# Fitting a minibinder to a LytR/AlgR family response regulator

A surface that mixes oily and polar side chains poses a double problem: a binder must cover the hydrophobic groups while offering partners to the polar ones it takes away from water. The site studied here, on a LytR/AlgR family response regulator transcription factor from Bacteroidota, was such a surface, with aromatic and aliphatic side chains on its strands and charged and amide groups in the adjoining loops. All structures and outcomes described here were computed, and none was tested by experiment.

Target sequence: MEFPVSGNSFVVADAGINNYVGKRSFLVHKRNKYYTVPTDQVAYFYISHEIPVLVTYDRQEYFVNYSLESLQQMLTGRQFYRLNRQYLVSFNAIKEIEHYFARKLLVALTIPTKEKLLVSKEKASSFLKWLENR

Starting binder, 94 residues: SDSPEARRRKRRAKRAVRKFKAQGVLDEEIARAIIVAVDAATDPEAAKRAARRLRRLKRETDSLLAKFILKNAIKLVRRRKLKNLEFFLETMAQ

This is the structural model for those sequences.
Amino acid sequence: MEFPVSGNSFVVADAGINNYVGKRSFLVHKRNKYYTVPTDQVAYFYISHEIPVLVTYDRQEYFVNYSLESLQQMLTGRQFYRLNRQYLVSFNAIKEIEHYFARKLLVALTIPTKEKLLVSKEKASSFLKWLENR
Amino acid sequence: SDSPEARRRKRRAKRAVRKFKAQGVLDEEIARAIIVAVDAATDPEAAKRAARRLRRLKRETDSLLAKFILKNAIKLVRRRKLKNLEFFLETMAQ
Repeated sequence: MEFPVSGNSFVVADAGINNYVGKRSFLVHKRNKYYTVPTDQVAYFYISHEIPVLVTYDRQEYFVNYSLESLQQMLTGRQFYRLNRQYLVSFNAIKEIEHYFARKLLVALTIPTKEKLLVSKEKASSFLKWLENR
Repeated sequence: SDSPEARRRKRRAKRAVRKFKAQGVLDEEIARAIIVAVDAATDPEAAKRAARRLRRLKRETDSLLAKFILKNAIKLVRRRKLKNLEFFLETMAQ
């Protein structure tokens, strides 16, 4: 059920505050079947052969129709972080972070990834603040 | 003017499209158009023409899965990314 924000002025009642709810599920395809994947089951998105891929915590992969840029706009920035051009990861998927060469951070997820996930030295402070601000 | 590798990738990609048709995922017209686009993916002018036809078919179909396949095929054909196009079509057809 949807409610307007605080009555008749809901459209602009809280200037500068976004009241939109992030995308809650994805309609995905595998073979000739459709699946609904709730957003809270998504561990990360990555780019495979120039195609965005949704990866679930049970390690299922699905092609999706959204760029990582579009996904950032549709999902809450509190829950998903753009680690680099290739990866957009859920907060809940992050297992540990360690210091890496050249002042980068190495991110390990709770499920495997095809490559090491590095956060550049330029983004490291922002990423750690994002992790702490819960 | 296709290299042996390009000819092999085109054959594989077209086989995947025929599997889509056999599975009922793509109708005959869409399947044929994608096959033409696979062949066109190594030639700039042919790729542009094939992409335009695929865009028209994408607008006309009511099938969400066909629209998804066409969206990605259009992108990869326009960018002349034959290797990626083969990968996408084969993976989706499994």

The binder met the target mainly through helices 4 and 5. Its Phe68, Phe87, Phe88, Thr91 and Met92 gathered around the target's Phe63, while its Lys75, Arg79 and Lys81 engaged the target's Glu50. Binder residues Leu64 and Leu65 lay by the target's Tyr34. Each variant was made by mutating the best design so far.

## 1. Phe88→Lys

Relative to the starting design, Phe88→Lys made a far poorer predicted binder. Phe88, on helix 5, had rested against the target's Ile51 and Phe63, and with lysine the binder could not be placed reliably. Trading an aromatic ring for a charge probably left that oily patch without a suitable partner. The mutation was dropped.

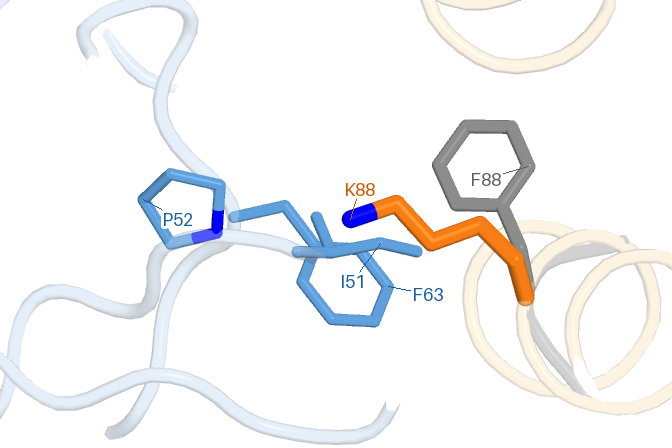
Phe88→Lys laid onto the earlier design's pose, with the old side chain gray, the new one orange, and the target's Ile51, Pro52 and Phe63 blue. Each close-up shows one of several predicted models, with close polar atoms joined by dashes; the text goes by what most predictions agree on, which may be fewer bonds.

## 2. Lys81→Arg

Lys81→Arg against the starting design was about a tie in predicted binding. From the loop between helices 4 and 5, either side chain lay against the target's Glu50 and formed a salt bridge with it, so the two seemed to do the same job. The binder's Leu65 lost its backbone hydrogen bond to the target's Tyr34, with no evident net cost. Lys81 stayed.

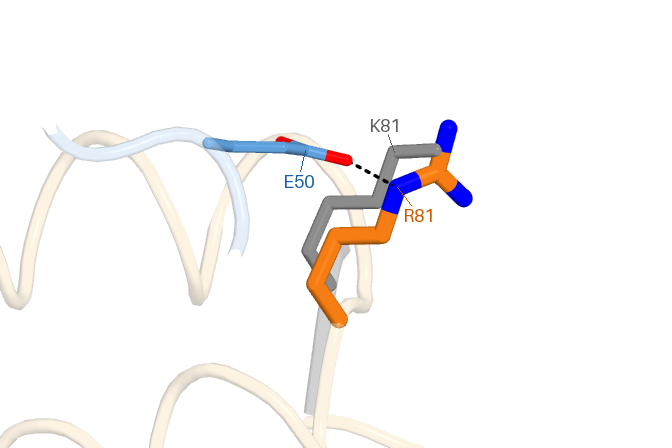
Lys81→Arg beside the target's Glu50.

## 3. Phe88→Trp

With Phe88→Trp, the binder was predicted to hold the target about as tightly as the starting design. Tryptophan covered the target's Ile51 and Phe63 as phenylalanine had, though the binder's Phe87 lost touch with Phe63. A larger aromatic ring apparently fitted without adding anything overall, and Phe88 was retained.

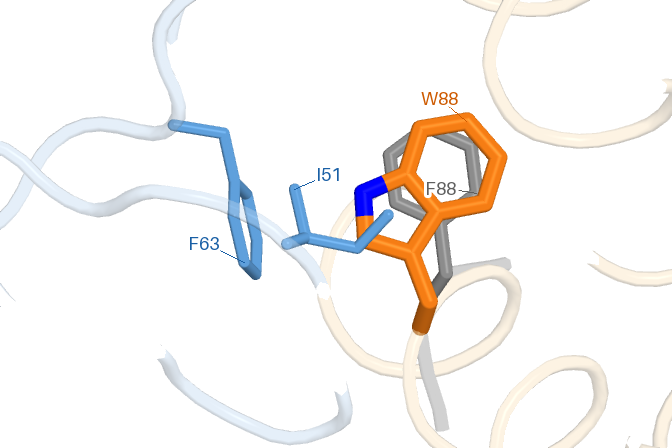
Phe88→Trp with the target's Ile51 and Phe63.

## 4. Phe68→Ile

Compared with the starting design, Phe68→Ile gave a poorer predicted binder. The ring had reached from helix 4 across the target's Phe63, Val64 and Asn65, whereas the variant had no dependable modelled position. Isoleucine is also hydrophobic, but it is shorter and branched, and probably could not cover the same surface. It was not kept.

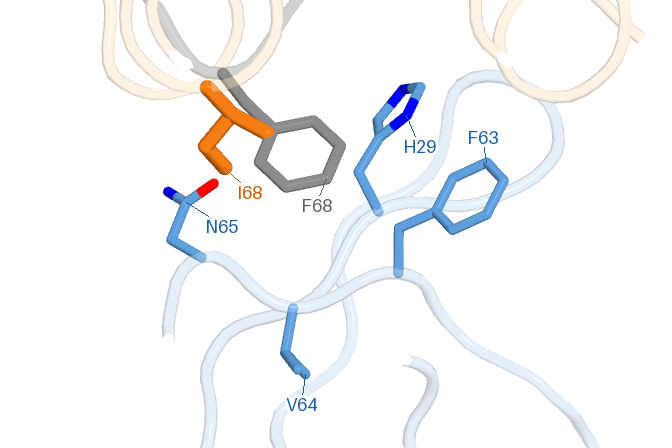
Phe68→Ile among the target's His29, Phe63, Val64 and Asn65.

## 5. Arg79→Gln

Between Arg79→Gln and the starting design, the predicted advantage went to the starting design. Arg79, on helix 4, had formed a salt bridge with the target's Glu50. Glutamine can donate hydrogen bonds but has neither the charge nor the reach of arginine. That may explain the loss, although the variant's placement was too uncertain to inspect. Arg79 remained.

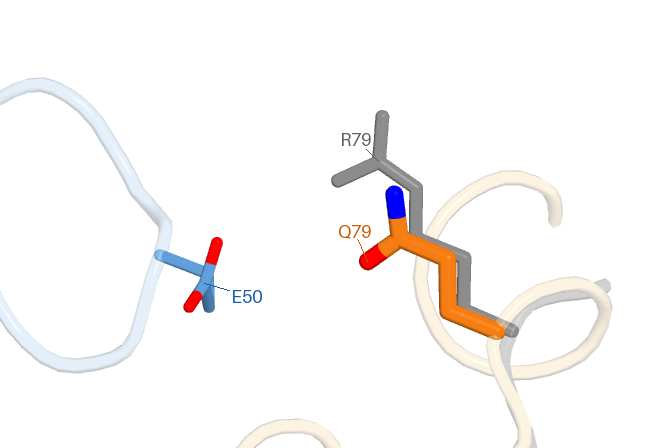
Arg79→Gln near the target's Glu50.

## 6. Phe88→Pro

The Phe88→Pro variant was predicted to bind far more loosely than the starting design, and no trustworthy complex emerged. Proline removed the ring that had covered the target's Ile51 and Phe63. It also lacks the backbone NH used in helical hydrogen bonding, so it may have disturbed helix 5. It was discarded.

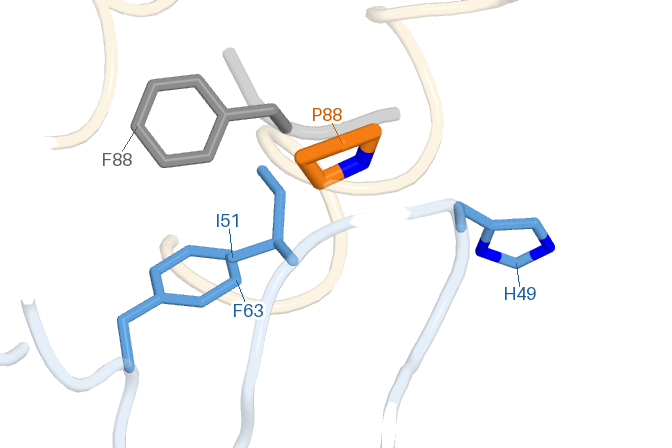
Phe88→Pro with the target's His49, Ile51 and Phe63.

## 7. Phe87→Trp

Relative to the starting design, Phe87→Trp made a far better predicted binder. This helix 5 position kept the same target partners, His49 and Phe63, while the binder's Phe68 lost contact with the target's Val64. Since tryptophan found no new partner, the likeliest explanation was that its broader ring covered the existing ones more fully. This variant became the best design so far.

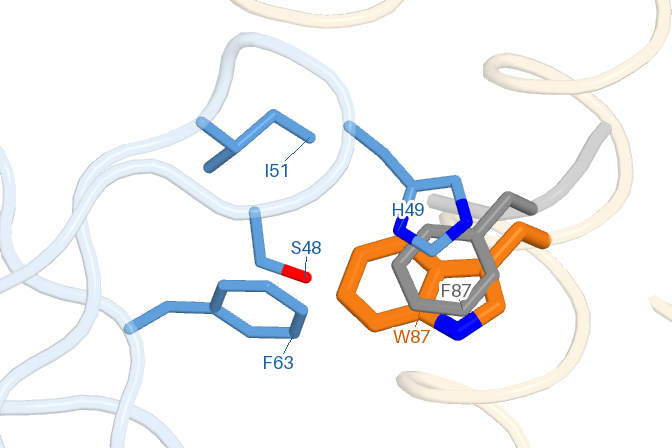
Phe87→Trp among the target's Ser48, His49, Ile51 and Phe63.

## 8. Gln23→Ser and Phe68→His

When Gln23→Ser with Phe68→His was set against the best design so far, predicted binding strongly favored the existing design. Position 23, on helix 1, only grazed the target's Asn32 before and after. His68 still met the target's Phe63 and Asn65 but exchanged His29 for Val64.

The binder's Trp87 gained contact with the target's Ser48, but its Leu64 left the target's Tyr34, and its Leu65 lost both a contact with Asn32 and the backbone hydrogen bond to Tyr34. The smaller, more polar ring at 68 was the likelier cause, though the pairing left that unproven. Neither mutation was kept.

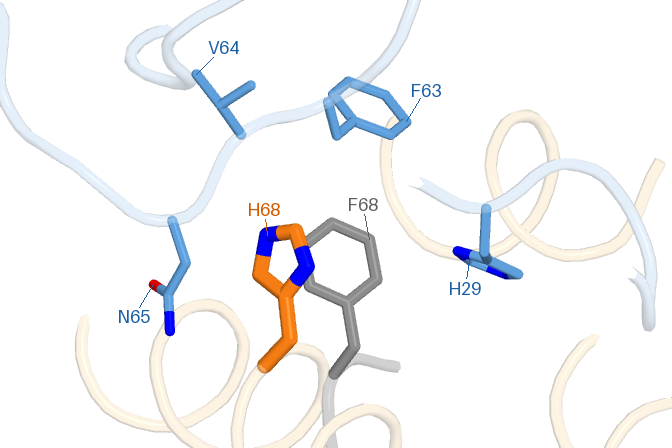
Phe68→His with the target's His29, Phe63, Val64 and Asn65.

## 9. Phe88→Ile

With Phe88→Ile, modelled binding was far looser than in the best design so far. Isoleucine still touched the target's Ile51 and Phe63, so the contacts alone did not explain the drop. Read alongside the tolerated tryptophan, it suggested that this position needed a broad aromatic face as well as hydrophobicity. Phe88 stayed.

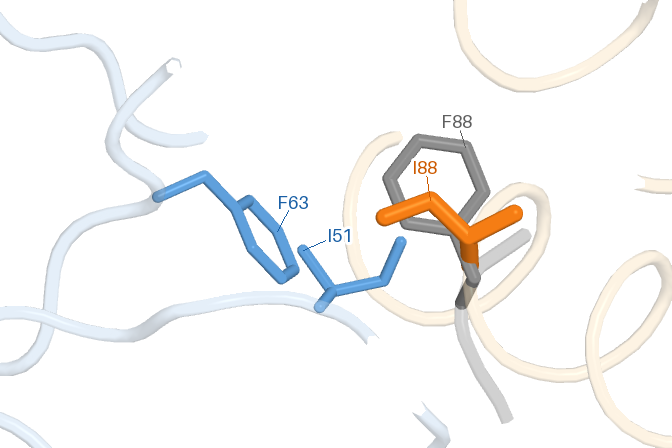
Phe88→Ile beside the target's Ile51 and Phe63.

## 10. Lys71→Met

Compared with the best design so far, Lys71→Met made a poorer predicted binder. Lys71, on helix 4, had hydrogen-bonded to the target's Asn65, whereas methionine merely leaned on it. The two side chains are similar in length, which pointed to the missing charged, hydrogen-donating tip. The mutation was dropped.

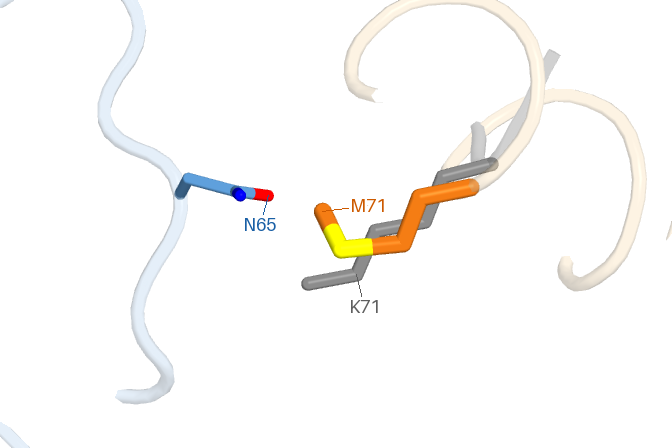
Lys71→Met next to the target's Asn65.

## 11. Arg79→Ala and Met92→Phe

Against Arg79→Ala with Met92→Phe, the best design so far held a large predicted advantage. Alanine gave up the salt bridge to the target's Glu50 and made no lasting contact. On helix 5, Phe92 kept methionine's target partners, His29 and Phe63, and added Arg31 and Asn32. The binder's Trp87 also reached the target's Ile51, while its Leu64 left the target's Tyr34.

Added contacts therefore did not guarantee improvement. The lost salt bridge plausibly contributed, given the Arg79→Gln result, but the effect of Phe92 could not be separated. Both mutations were set aside.

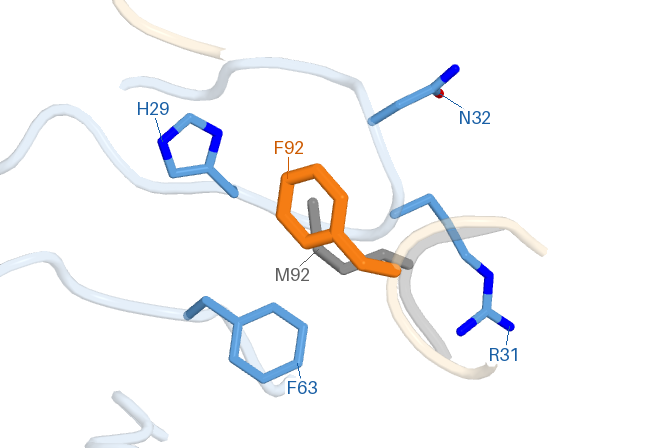
Met92→Phe among the target's His29, Arg31, Asn32 and Phe63.

## 12. Leu76→Gln

The Leu76→Gln variant was expected to bind far more loosely than the best design so far. Leu76, on helix 4, had only brushed the target's His49, Glu50 and Ile51, yet with glutamine the binder had no reliable placement. Such light contacts did not account for so large a loss. Perhaps leucine supported the binder's own packing beneath the interface. It was retained.

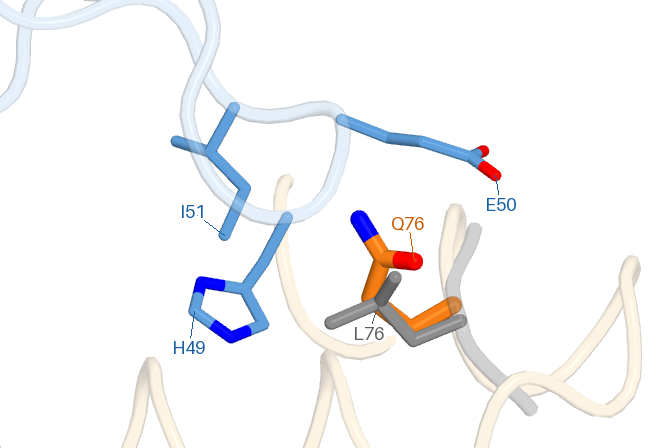
Leu76→Gln near the target's His49, Glu50 and Ile51.

## 13. Val25→Ser

Relative to the best design so far, Val25→Ser gave a roughly equivalent predicted binder. Valine, in a loop, had rested on the target's Asn32, and serine formed a hydrogen bond to it instead. A new hydrogen bond often gains little because it replaces bonds to water, which may have been the case here. Val25 stayed.

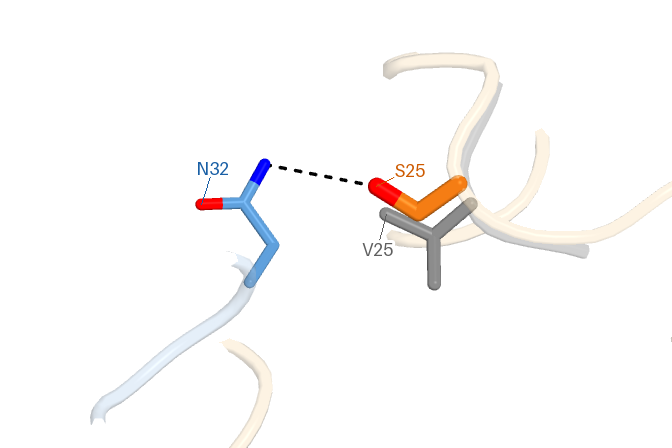
Val25→Ser beside the target's Asn32.

## 14. Phe88→Arg

Between Phe88→Arg and the best design so far, the prediction heavily favored the existing design. The packing against the target's Ile51 and Phe63 gave way to an uncertain binding arrangement. Despite its flat end group, arginine is charged and flexible, and it probably suited this patch no better than lysine. It was discarded.

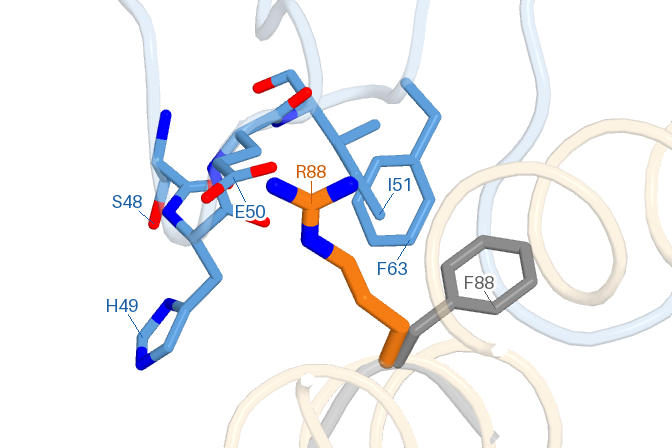
Phe88→Arg laid onto the earlier design's pose, with the target's Ser48, His49, Glu50, Ile51 and Phe63.

## 15. Lys71→Tyr

With Lys71→Tyr, computed binding was looser than in the best design so far. Tyrosine lay against the target's Asn65 without reproducing lysine's hydrogen bond, despite having a hydroxyl, and the binder's Met92 lost contact with the target's His29. As with methionine, packing seemed a poor substitute for the polar interaction. Lys71 remained.

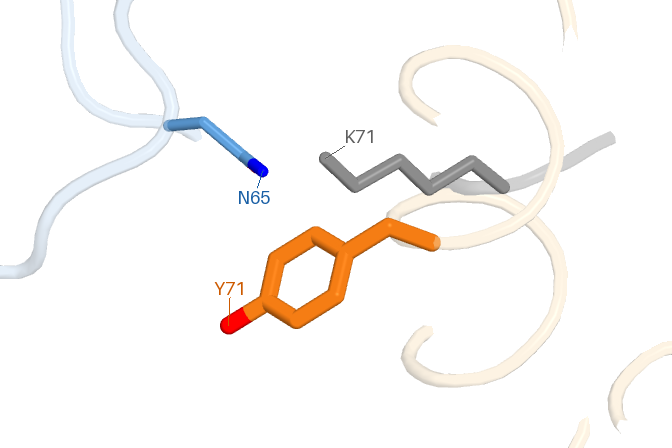
Lys71→Tyr with the target's Asn65.

## 16. Thr91→Gln

Compared with the best design so far, Thr91→Gln made a better predicted binder. Both side chains touched the target's Phe63 from helix 5. The difference appeared next door, where the binder's Met92 gained contact with the target's Arg31 and a backbone-to-backbone hydrogen bond with its Asn32. Glutamine may have helped the end of the helix settle against that target loop. It was carried forward with Trp87.

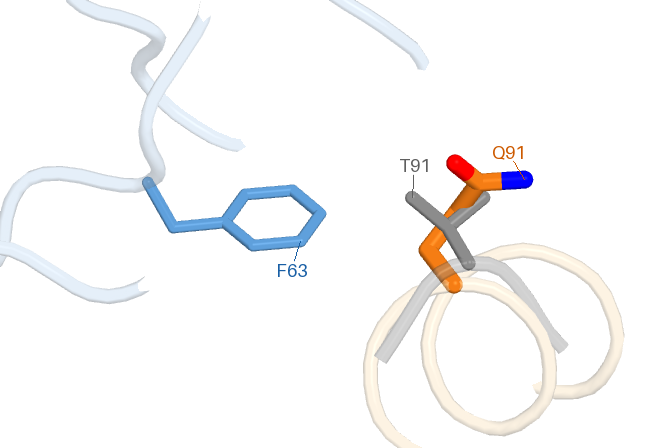
Thr91→Gln beside the target's Phe63.

## 17. Trp87→Leu

Against Trp87→Leu, the best design so far had a large advantage in predicted binding. Tryptophan had spanned the target's His49 and Phe63, and the leucine variant could not be positioned with confidence. The order at this position, tryptophan ahead of both phenylalanine and leucine, suggested that a wide ring surface mattered. Trp87 was kept.

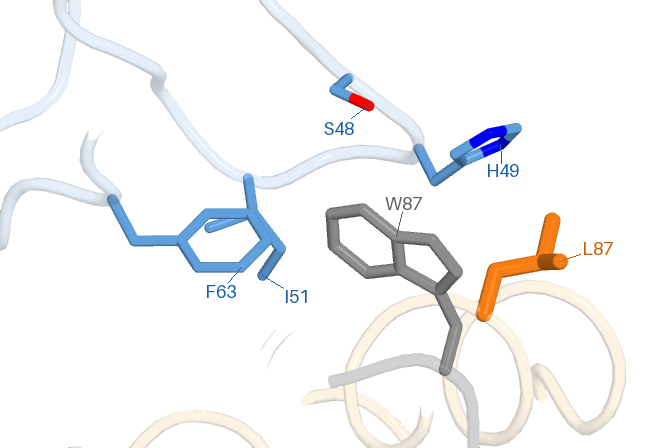
Trp87→Leu among the target's Ser48, His49, Ile51 and Phe63.

## 18. Asn72→Gln and Lys81→His

The variant combining Asn72→Gln and Lys81→His was predicted to bind more tightly than the best design so far. On helix 4, Gln72 touched the target's Ile51 as asparagine had. His81 stayed against the target's Glu50, with a hydrogen bond replacing the salt bridge.

That glutamate also gained packing from the binder's Leu76 and a hydrogen bond from its Asn84. Meanwhile, binder residues Lys71 and Asn84 lost hydrogen bonds to the target's backbone at Asn65 and His49, respectively. A closer fit around Glu50 may have outweighed those losses, but neither mutation could be credited alone. Both were carried forward.

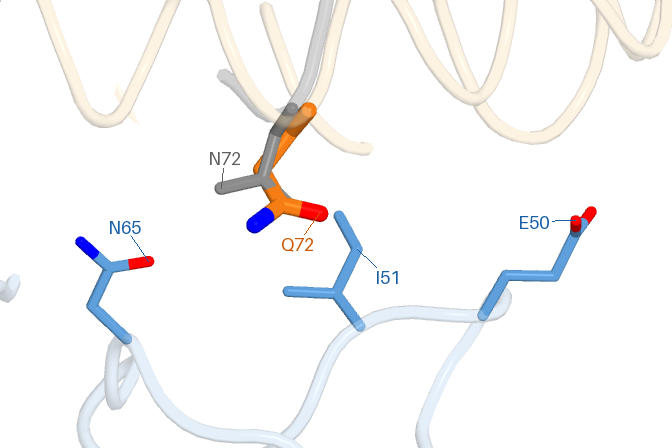
Asn72→Gln with the target's Glu50, Ile51 and Asn65.

## 19. Trp87→Leu and Gln94→Ala

Relative to the best design so far, Trp87→Leu with Gln94→Ala made a far poorer predicted binder. Leu87 reached the target's His49 but no longer its Phe63. At the binder's C-terminus, Ala94 scarcely met the target's Arg31, on which glutamine had rested. New packing between the binder's Lys71 and the target's Asn65 did not compensate. Leu87 had already been very costly alone and probably explained much of the loss, leaving alanine's share unknown. Neither was kept.

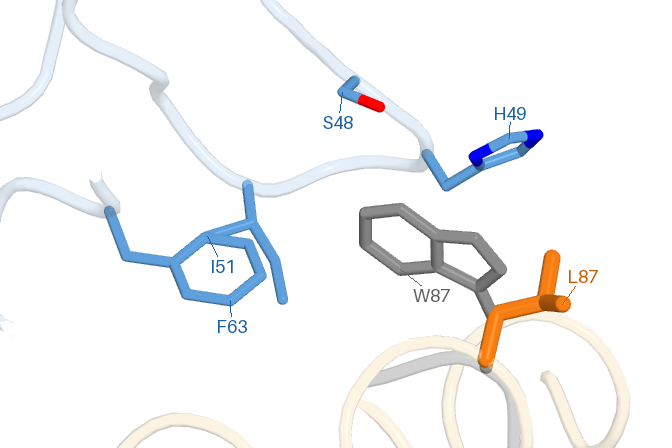
Trp87→Leu with the target's Ser48, His49, Ile51 and Phe63.

## What this target wants from a binder

The best design overall was variant 18, carrying Asn72→Gln, Lys81→His, Phe87→Trp and Thr91→Gln. It was predicted to bind far better than the starting design, and its interface was modelled with confidence.

Final binder: SDSPEARRRKRRAKRAVRKFKAQGVLDEEIARAIIVAVDAATDPEAAKRAARRLRRLKRETDSLLAKFILKQAIKLVRRRHLKNLEWFLEQMAQ

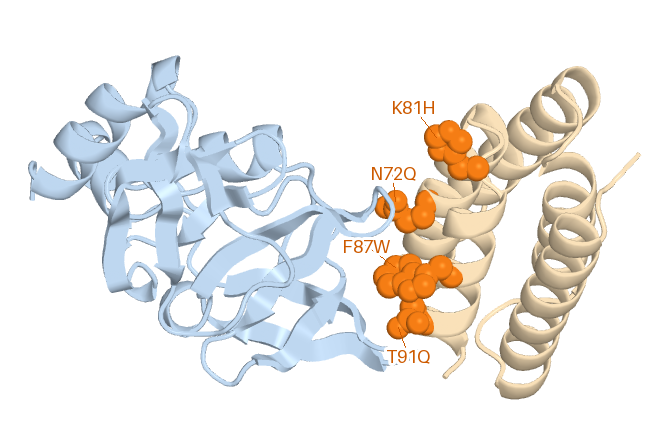
The final complex, with the target pale blue, the binder pale orange, and side chains that differ from the start as orange spheres.

The predictions favored an aromatic cluster around the target's Phe63. On the binder, that meant tryptophan at 87 to span the target's His49 and Phe63, phenylalanine or tryptophan at 88 to cover its Ile51 and Phe63, and phenylalanine at 68. Beside this cluster, glutamine was preferred to threonine at 91.

Around the cluster, they favored polar partners for the target's loops: arginine at binder position 79 for Glu50, and lysine at 71 for Asn65. Position 81 was more accommodating, accepting lysine or arginine and doing better with histidine when Gln72 accompanied it. Position 25 took valine or serine about equally well.

The predictions argued against replacing the binder's central rings with aliphatic side chains, putting a positive charge or proline at 88, removing the charge at 79, or trading the hydrogen bond at 71 for packing alone. They also strongly favored leucine over glutamine at 76, so even a residue with little direct target contact deserved caution.